# Side-chain replacements in a minibinder against an HTH HARE-type protein

The target was an HTH HARE-type domain-containing protein from Phycisphaerales, possibly a single domain of it.

Target sequence: MSRALVRVSYQDLVAEMRRRQRSVGALEAKRAKLLKQLRELDRTIKTLAGKGTGAPSARGGGRAKNAMTLTQALEKVLSNKTMTVTDAADAVKDAGYRTNSNNFRTQVNIALIKSGKFKRVGRGQYTVK

Its binding site was mostly helical, with hydrophobic patches bordered by polar and basic residues. The binder had 64 residues and laid two helices across it.

Starting binder: SSFFDMSDEEKMELFLEYIENEREEAGDTSPLTLDAMIDYLTTFLKGVKELDAQERAVLEEQNQ

Folding the sequences together gives this model.
Amino acid sequence: MSRALVRVSYQDLVAEMRRRQRSVGALEAKRAKLLKQLRELDRTIKTLAGKGTGAPSARGGGRAKNAMTLTQALEKVLSNKTMTVTDAADAVKDAGYRTNSNNFRTQVNIALIKSGKFKRVGRGQYTVK
Amino acid sequence: SSFFDMSDEEKMELFLEYIENEREEAGDTSPLTLDAMIDYLTTFLKGVKELDAQERAVLEEQNQ
């Protein structure tokens, strides 16, 4: 795992991540300004061409509410069962756990390894201790 | 307990376990580069924050 030439601490990783995020943020700000300018040009073109179509937009919903924590929901679906991270994520959603996150499988992964309530019993497979 | 209260060594251990799970499910056997570690860290910390916020919300309602 570790190489003699490379020793990376957690804080070194965080610092590099933050440096890259600042660089990306500057580019994203520039991109946002250009997109605004593009929208203004589109508007002007539509006004001069005599065509205007307002497209409705869909907006995401609010915060999802759950009666129990993700860890508690995982304990229920993994009771006497073994699942991968992906299968566990599907199982808790099938059991009624609500989420609007596009990063939900990552949350499940973290919950399985952080809580101390689950054991790994095979390649990426977990069950309740 | 909150991830952010852990020592740096504990945080790194948890993060490396996360990476192992991601790579196993993806079947990824390529060398783990610094660039890949930074990408994993970005996704991982977003997930930690989302999980902590959800857990706090549930516990606050239970303490009503």

Every structure here was modeled, and every binding outcome is a prediction drawn from those models, not a measurement. Each step was compared with the working design, the best binder up to that point. Residues are the binder's unless assigned to the target.

## Step 1: glutamate 50 to methionine, valine 58 to alanine

In the second helix, Glu50 hydrogen-bonded to target Ser101 and Gln107, while Val58 rested on target Met68 and Thr69. The pair was predicted to be harmless but offered no gain, and was not kept. Met50 still lay against target Gln107, and Ala58 only grazed target Thr69, suggesting that the lost contacts were dispensable.

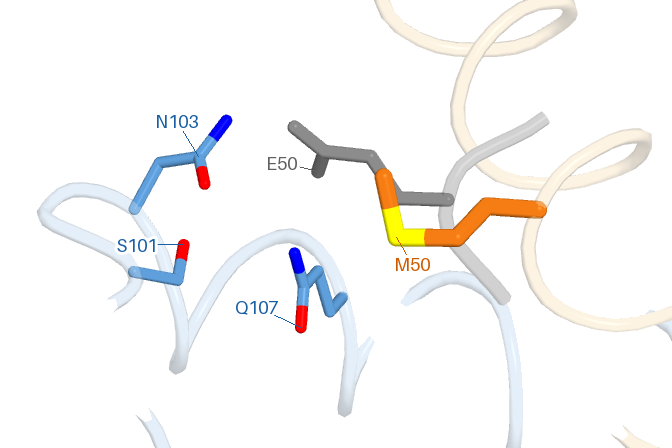
Glutamate 50 (gray) to methionine (orange), with target Ser101, Asn103 and Gln107 (blue). Throughout, dashed lines are the polar contacts of just the one model drawn; the text counts only contacts that most of the models share.

## Step 2: glutamate 20 to lysine, lysine 46 to glycine, aspartate 52 to alanine

Glu20, in the first helix, formed a salt bridge with target Arg120. In the second, Lys46 hydrogen-bonded to target Asn102 and Asp52 brushed target Lys114. The prediction was neutral, so the working design stood. Lys20 put a positive charge beside target Arg120, and the other two positions made little or no contact. These changes do not explain the tolerance.

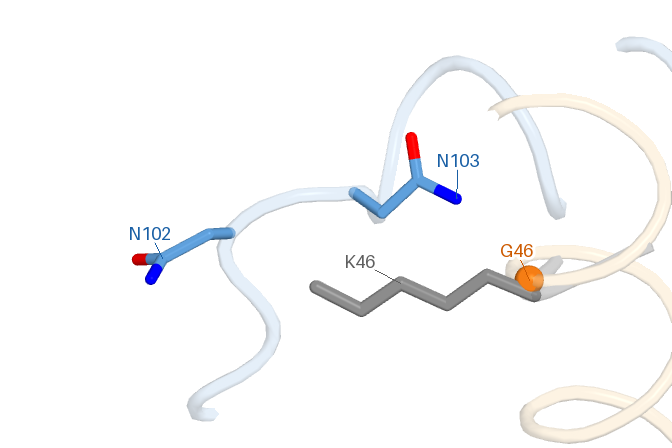
Lysine 46 to glycine, beside target Asn102 and Asn103.

## Step 3: phenylalanine 3 to glutamate, glycine 47 to proline

Phe3, in the opening loop, lay against target Tyr10 and Lys114. Gly47, in the second helix, lightly touched target Asn103, Thr106, Gln107 and Ile110. These replacements were predicted to be harmful and were dropped. Glu3 paired with target Lys114 but left target Tyr10, while Pro47 pressed on target Asn103 and Thr106. Lost aromatic packing or a proline-strained helix could be responsible.

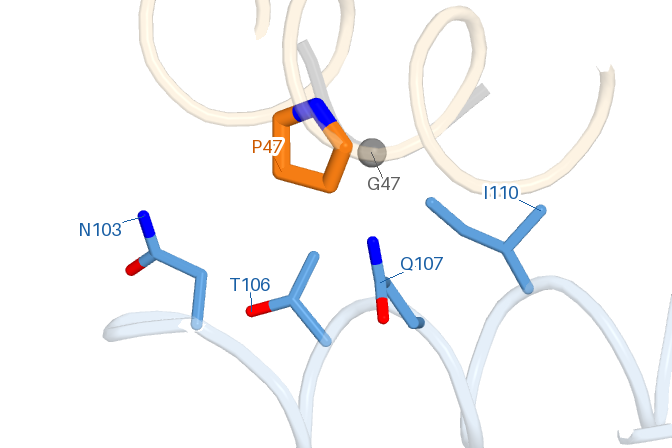
Glycine 47 to proline, with target Asn103, Thr106, Gln107 and Ile110.

## Step 4: threonine 42 to isoleucine

Thr42, in the second helix, just reached target Met17 and Gln21. Isoleucine was predicted to make little difference and was not adopted. It packed against target Met17, a suitably nonpolar partner, but apparently added too little by itself.

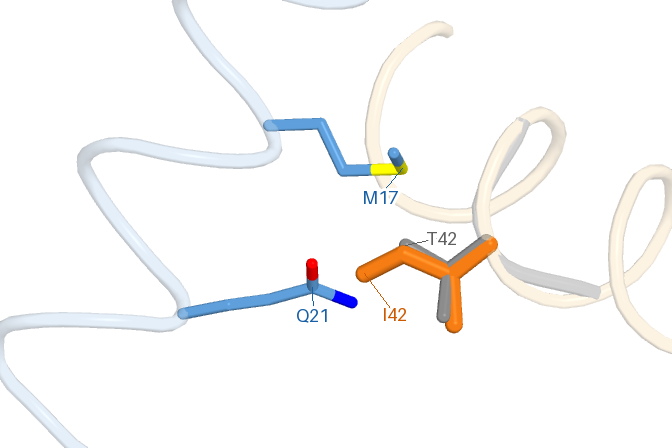
Threonine 42 to isoleucine, near target Met17 and Gln21.

## Step 5: leucine 14 to serine, phenylalanine 44 to histidine, leucine 51 to methionine

Leu14, in the first helix, covered target Ile113 and Lys114. From the second, Phe44 met target Ile110, and Leu51 met target Leu70, Ile110 and Ala111. Predicted to be harmful, the set was discarded. Ser14 scarcely reached target Ile113, His44 put a more polar ring on target Ile110, and Met51 lost target Leu70. Together they probably thinned the hydrophobic contact.

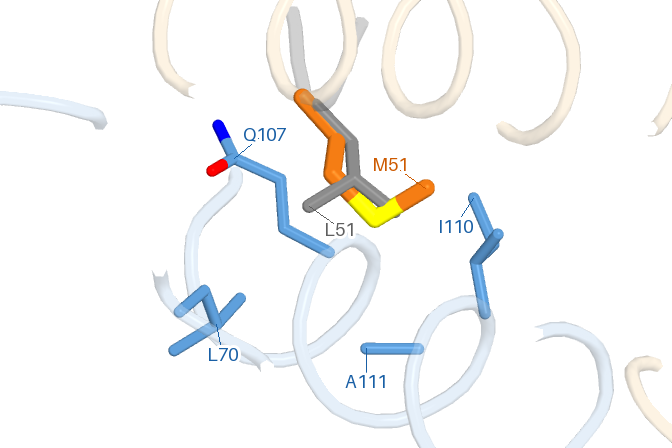
Leucine 51 to methionine, among target Leu70, Ile110 and Ala111.

## Step 6: leucine 14 to asparagine, leucine 34 to serine, aspartate 35 to asparagine

Leu14 sat on target Ile113 and Lys114. Early in the second helix, Leu34 skimmed target Leu13 and Arg20, and Asp35 formed a salt bridge with that arginine. The combination was predicted to be very harmful and was rejected. No reliable complex emerged, so new contacts could not be read. Turning two leucines polar may have undermined the interface or the binder's fold.

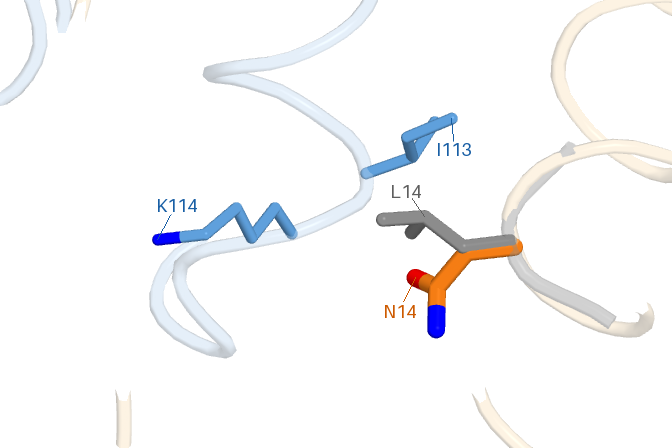
Leucine 14 to asparagine, overlaid on the working design's pose by target Ile113 and Lys114.

## Step 7: glutamate 22 to aspartate, glutamate 50 to tyrosine

Glu22, in the first helix, paired with target Arg105 and hydrogen-bonded to target Asn109. Glu50 bonded to target Ser101 and Gln107. Replacing both was predicted to be harmless, though no advance, and the working design remained. The shorter Asp22 hardly reached target Asn109, while Tyr50 leaned on target Gln107. New contacts from Glu17 to target Arg120 and Tyr126 may have offset the losses.

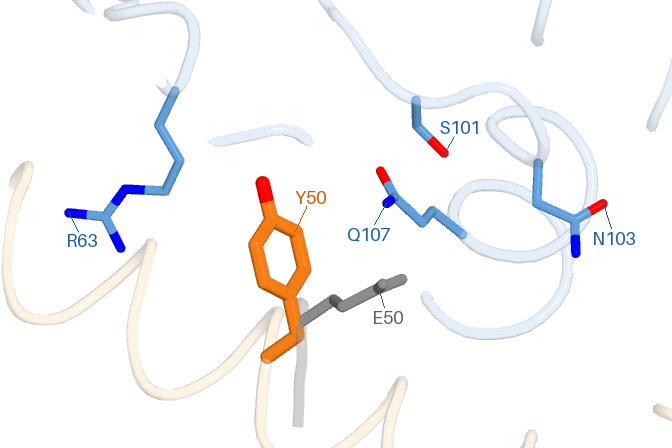
Glutamate 50 to tyrosine, with target Arg63, Ser101, Asn103 and Gln107.

## Step 8: glycine 47 to valine

Gly47 faced target Asn103, Thr106, Gln107 and Ile110, making only faint contact. This single replacement was predicted to be severely harmful and was not kept. The binder could no longer be placed with confidence. The helix probably passed too close to the target to admit a branched side chain, which would also fit the result with proline.

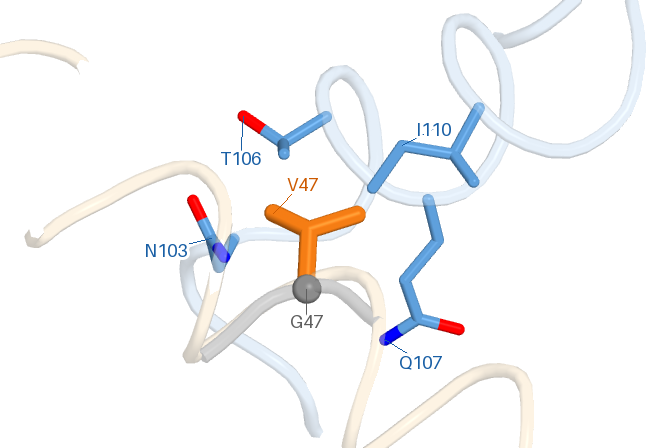
Glycine 47 to valine, overlaid on the working design's pose by target Thr106, Gln107 and Ile110.

## Step 9: glutamate 22 to lysine, phenylalanine 44 to arginine

Glu22 engaged target Arg105 and Asn109, and Phe44 covered target Ile110. The pair was dropped after a strongly harmful prediction, with no trustworthy binding geometry. Lysine may have repelled target Arg105, or arginine may have been costly to bury against the nonpolar target Ile110.

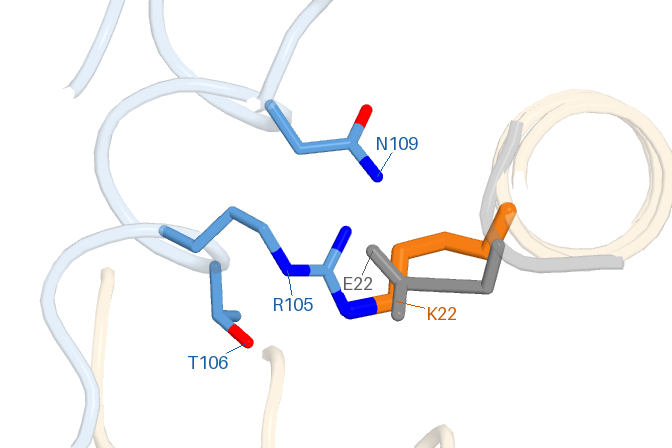
Glutamate 22 to lysine, overlaid on the working design's pose by target Arg105, Thr106 and Asn109.

## Step 10: leucine 45 to proline, lysine 46 to tyrosine, glutamate 50 to leucine

Midway along the second helix, Leu45 touched target Met17, Lys46 bonded to target Asn102, and Glu50 to target Ser101 and Gln107. The trio was predicted to be very harmful and was set aside. Its placement was too uncertain to interpret. Proline, which lacks the amide hydrogen a helix needs, is a plausible cause, although it was not tested alone.

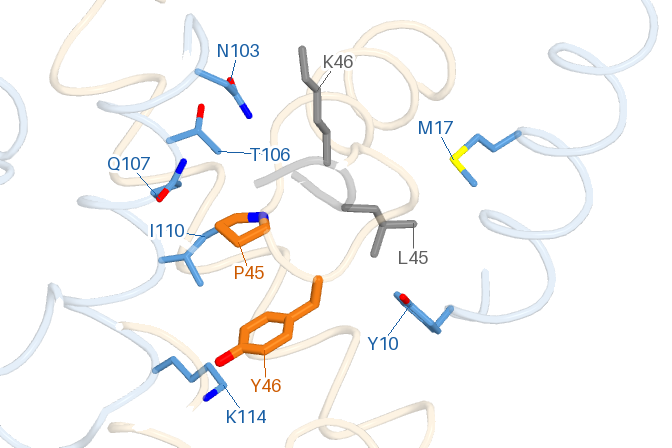
Lysine 46 to tyrosine and leucine 45 to proline, overlaid on the working design's pose by target Met17, Asn103 and Ile110.

## Step 11: leucine 14 to isoleucine, threonine 43 to isoleucine

Leu14 contacted target Ile113 and Lys114. Thr43, in the second helix, lay on target Thr106 and made a backbone hydrogen bond to target Asn103. The two replacements were predicted to be helpful, and both entered the working design. Ile14 packed against target Ile113 and Ile43 against target Thr106. Hydrogen bonds appeared from Glu17 to target Tyr126 and from Glu50 to target Asn103. A better nonpolar fit may have reseated the helices, but neither replacement can be credited separately.

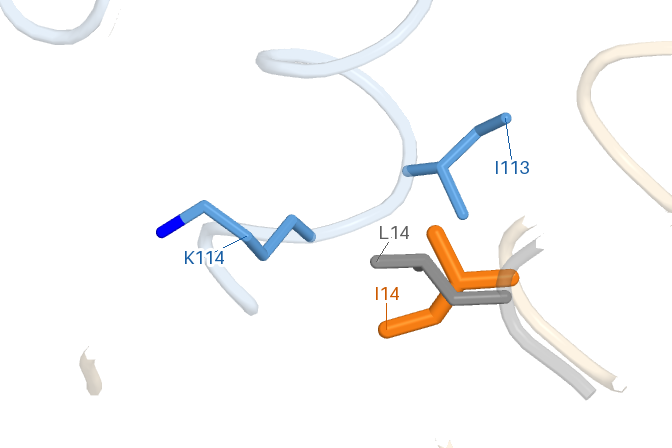
Leucine 14 to isoleucine, beside target Ile113 and Lys114.

## Step 12: threonine 42 to glutamine, glutamate 50 to tyrosine, leucine 59 to serine

Thr42 grazed target Met17 and Gln21, and Glu50 now bonded to target Ser101, Asn103 and Gln107. Leu59, late in the second helix, had no lasting target contact. This set was predicted to be harmful and was not retained. Gln42 met target Met17, Tyr50 kept only the packing with target Gln107, and Ser59 stayed unengaged. Tyr50 had been tolerated earlier, so the cause is unclear, though serine's low helix propensity may have contributed.

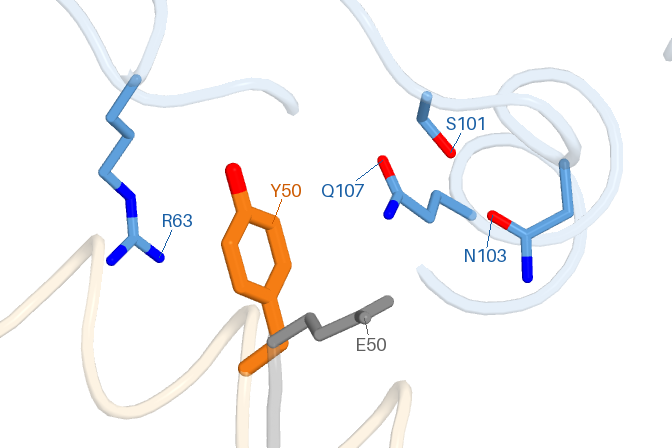
Glutamate 50 to tyrosine, near target Ser101, Asn103 and Gln107.

## Step 13: glutamate 17 to lysine, threonine 42 to isoleucine, isoleucine 43 to threonine

Glu17, in the first helix, rested on target Ile113 and hydrogen-bonded to target Tyr126. Thr42 brushed target Met17, and Ile43 lay on target Thr106. The predicted effect was harmful, leaving the working design unchanged. Lys17 lost the hydrogen bond, Ile42 met target Met17, and Thr43 regained its original contacts. Since Ile42 alone had been harmless, the likelier causes were the charge reversal and the return to threonine.

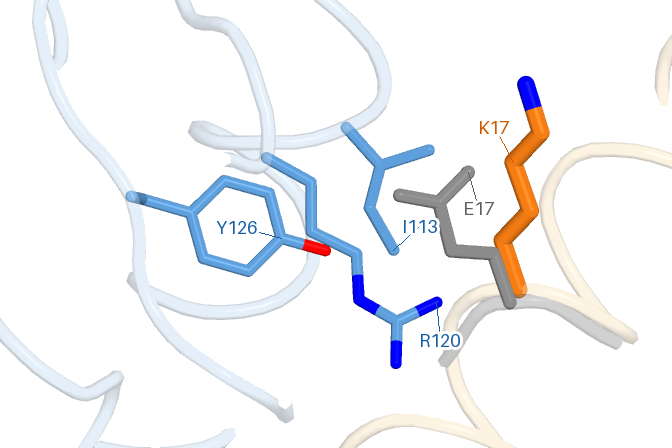
Glutamate 17 to lysine, with target Ile113, Arg120 and Tyr126.

## Step 14: glutamate 20 to lysine, glutamate 50 to phenylalanine

Glu20 paired with target Arg120, and Glu50 bonded to target Ser101, Asn103 and Gln107. Exchanging them was predicted to be harmful, so both glutamates stayed. Lys20 lay against the like-charged target Arg120, while Phe50 touched target Gln107 without hydrogen bonding. Similar losses had been tolerated separately in the starting binder, so perhaps they added up or mattered more in this design.

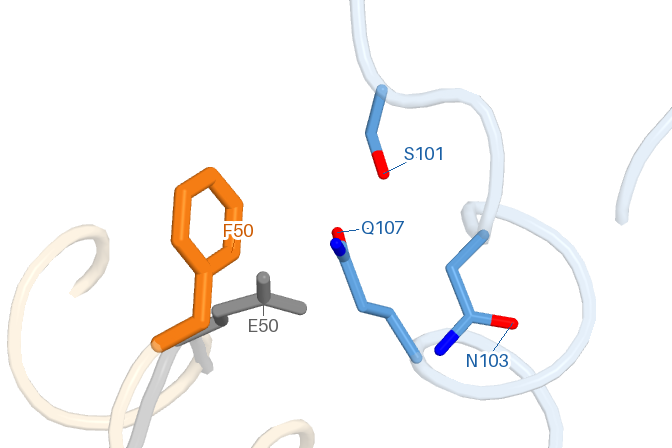
Glutamate 50 to phenylalanine, beside target Ser101, Asn103 and Gln107.

## Step 15: glutamine 54 to glutamate

In the working design, Gln54 of the second helix made only glancing contact with target Arg63, Asn66 and Tyr97. Glutamate was predicted to be helpful and was carried forward. It formed a salt bridge with target Arg63 and hydrogen bonds to target Asn66 and Tyr97. Ala57 and Glu61 also engaged that arginine. Because glutamine and glutamate are nearly the same shape, the gain most likely came from placing a negative charge among a cation and hydrogen-bond donors.

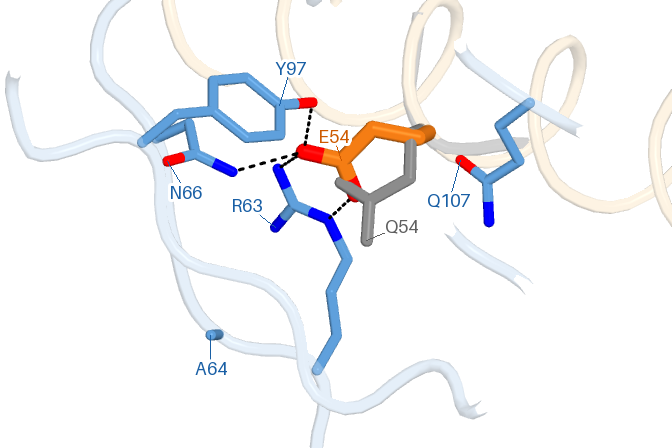
Glutamine 54 to glutamate, among target Arg63, Asn66 and Tyr97.

## Step 16: methionine 6 to phenylalanine

Met6, in the opening loop, leaned on target Lys114. The replacement was predicted to be neutral and was not taken up at this step. Phe6 met the same lysine, suggesting that either nonpolar side chain could cover its aliphatic stem.

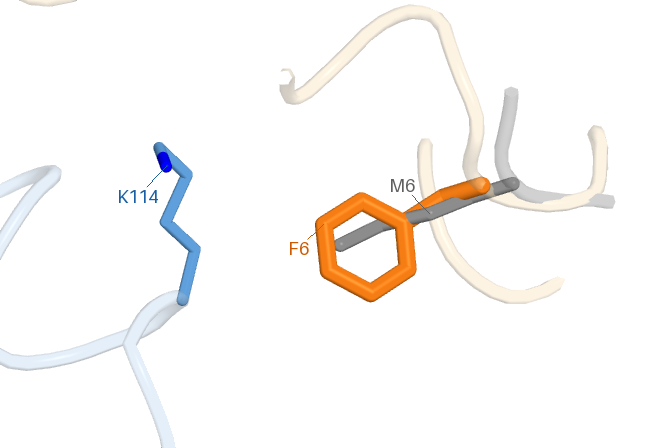
Methionine 6 to phenylalanine, next to target Lys114.

## Step 17: methionine 6 to phenylalanine, glutamate 22 to isoleucine, threonine 42 to isoleucine

Met6 touched target Lys114, Glu22 bonded to target Arg105 and Asn109, and Thr42 skimmed target Met17 and Gln21. Together the replacements were predicted to be helpful, and all three joined the working design. Phe6 stayed on target Lys114 and Ile42 packed against target Met17, while Ile22 gave up both polar bonds. Elsewhere, Tyr18 gained a hydrogen bond to target Thr106 and Glu24 switched its salt bridge from target Arg123 to target Arg120. Phe6 and Ile42 had each been neutral alone, so the benefit may have come from Ile22 or from the combination.

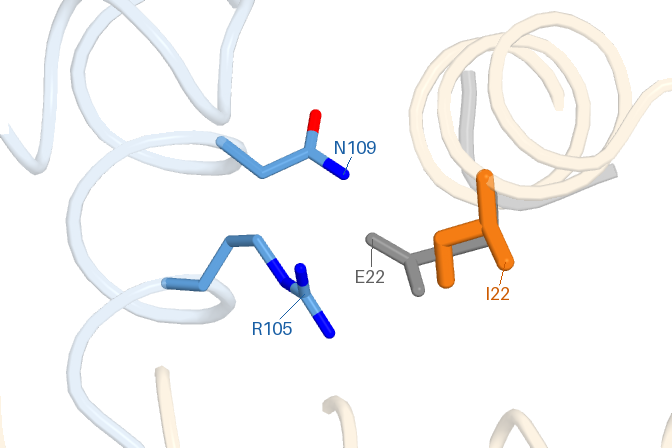
Glutamate 22 to isoleucine, near target Arg105 and Asn109.

## Step 18: isoleucine 43 to tyrosine, lysine 46 to tyrosine, glutamine 62 to phenylalanine

Along the second helix, hydrogen bonds joined the Ile43 backbone to target Asn103, Lys46 to target Asn102, and Gln62 to the backbone of target Ala67. The three aromatics were predicted to be highly harmful and were rejected. Modeling gave no dependable arrangement. Large rings may have crowded the close approach to the target loop carrying Asn102 and Asn103.

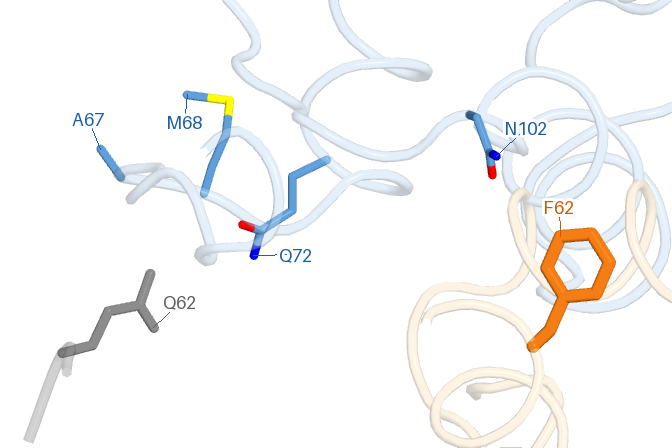
Glutamine 62 to phenylalanine, overlaid on the working design's pose by target Ala67, Met68 and Gln72.

## The resulting design

The best design came from step 17 and was predicted to be far better than the start. It carried methionine 6 to phenylalanine, glutamine 54 to glutamate, and isoleucine at positions 14, 22, 42 and 43.

Final binder: SSFFDFSDEEKMEIFLEYIENIREEAGDTSPLTLDAMIDYLIIFLKGVKELDAEERAVLEEQNQ

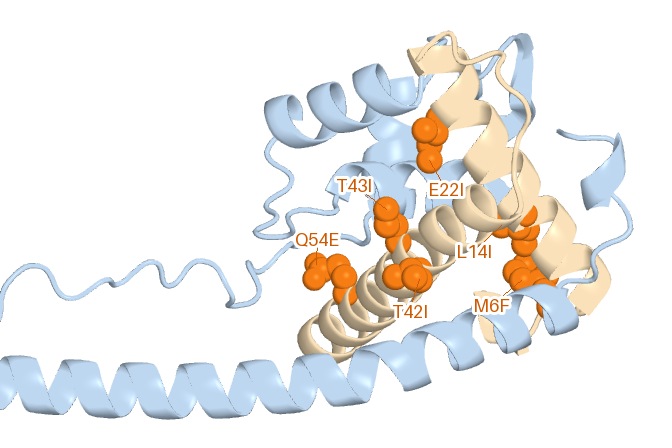
The final complex, with the target pale blue, the binder pale orange and side chains differing from the start as orange spheres.

## What this target wants from a binder

The predictions favored nonpolar cover over two patches. Phe3, Met12, Phe15, Met37, Ile38, Leu41, Ile42 and Leu45 covered the target helix bearing Tyr10, Leu13 and Met17, although most of these binder positions were never varied. Ile14, Phe44, Val48 and Leu51 covered the patch around target Ile110 and Ile113.

Around those patches, the models favored acidic side chains facing target arginines. The clearest case was Glu54 at target Arg63, with Glu20 and Glu24 at target Arg120 and Asp35 at target Arg20 following the pattern. Glu17, Tyr18 and Asn21 added hydrogen bonds. Not every salt bridge was needed, since position 22 accepted isoleucine.

The predictions favored keeping glycine at position 47, the only place where a lone replacement was severely harmful. On the weaker evidence of combined replacements, they also argued against proline in the second helix, polar or charged residues at 14 and 44, and large aromatics at 43 and 46.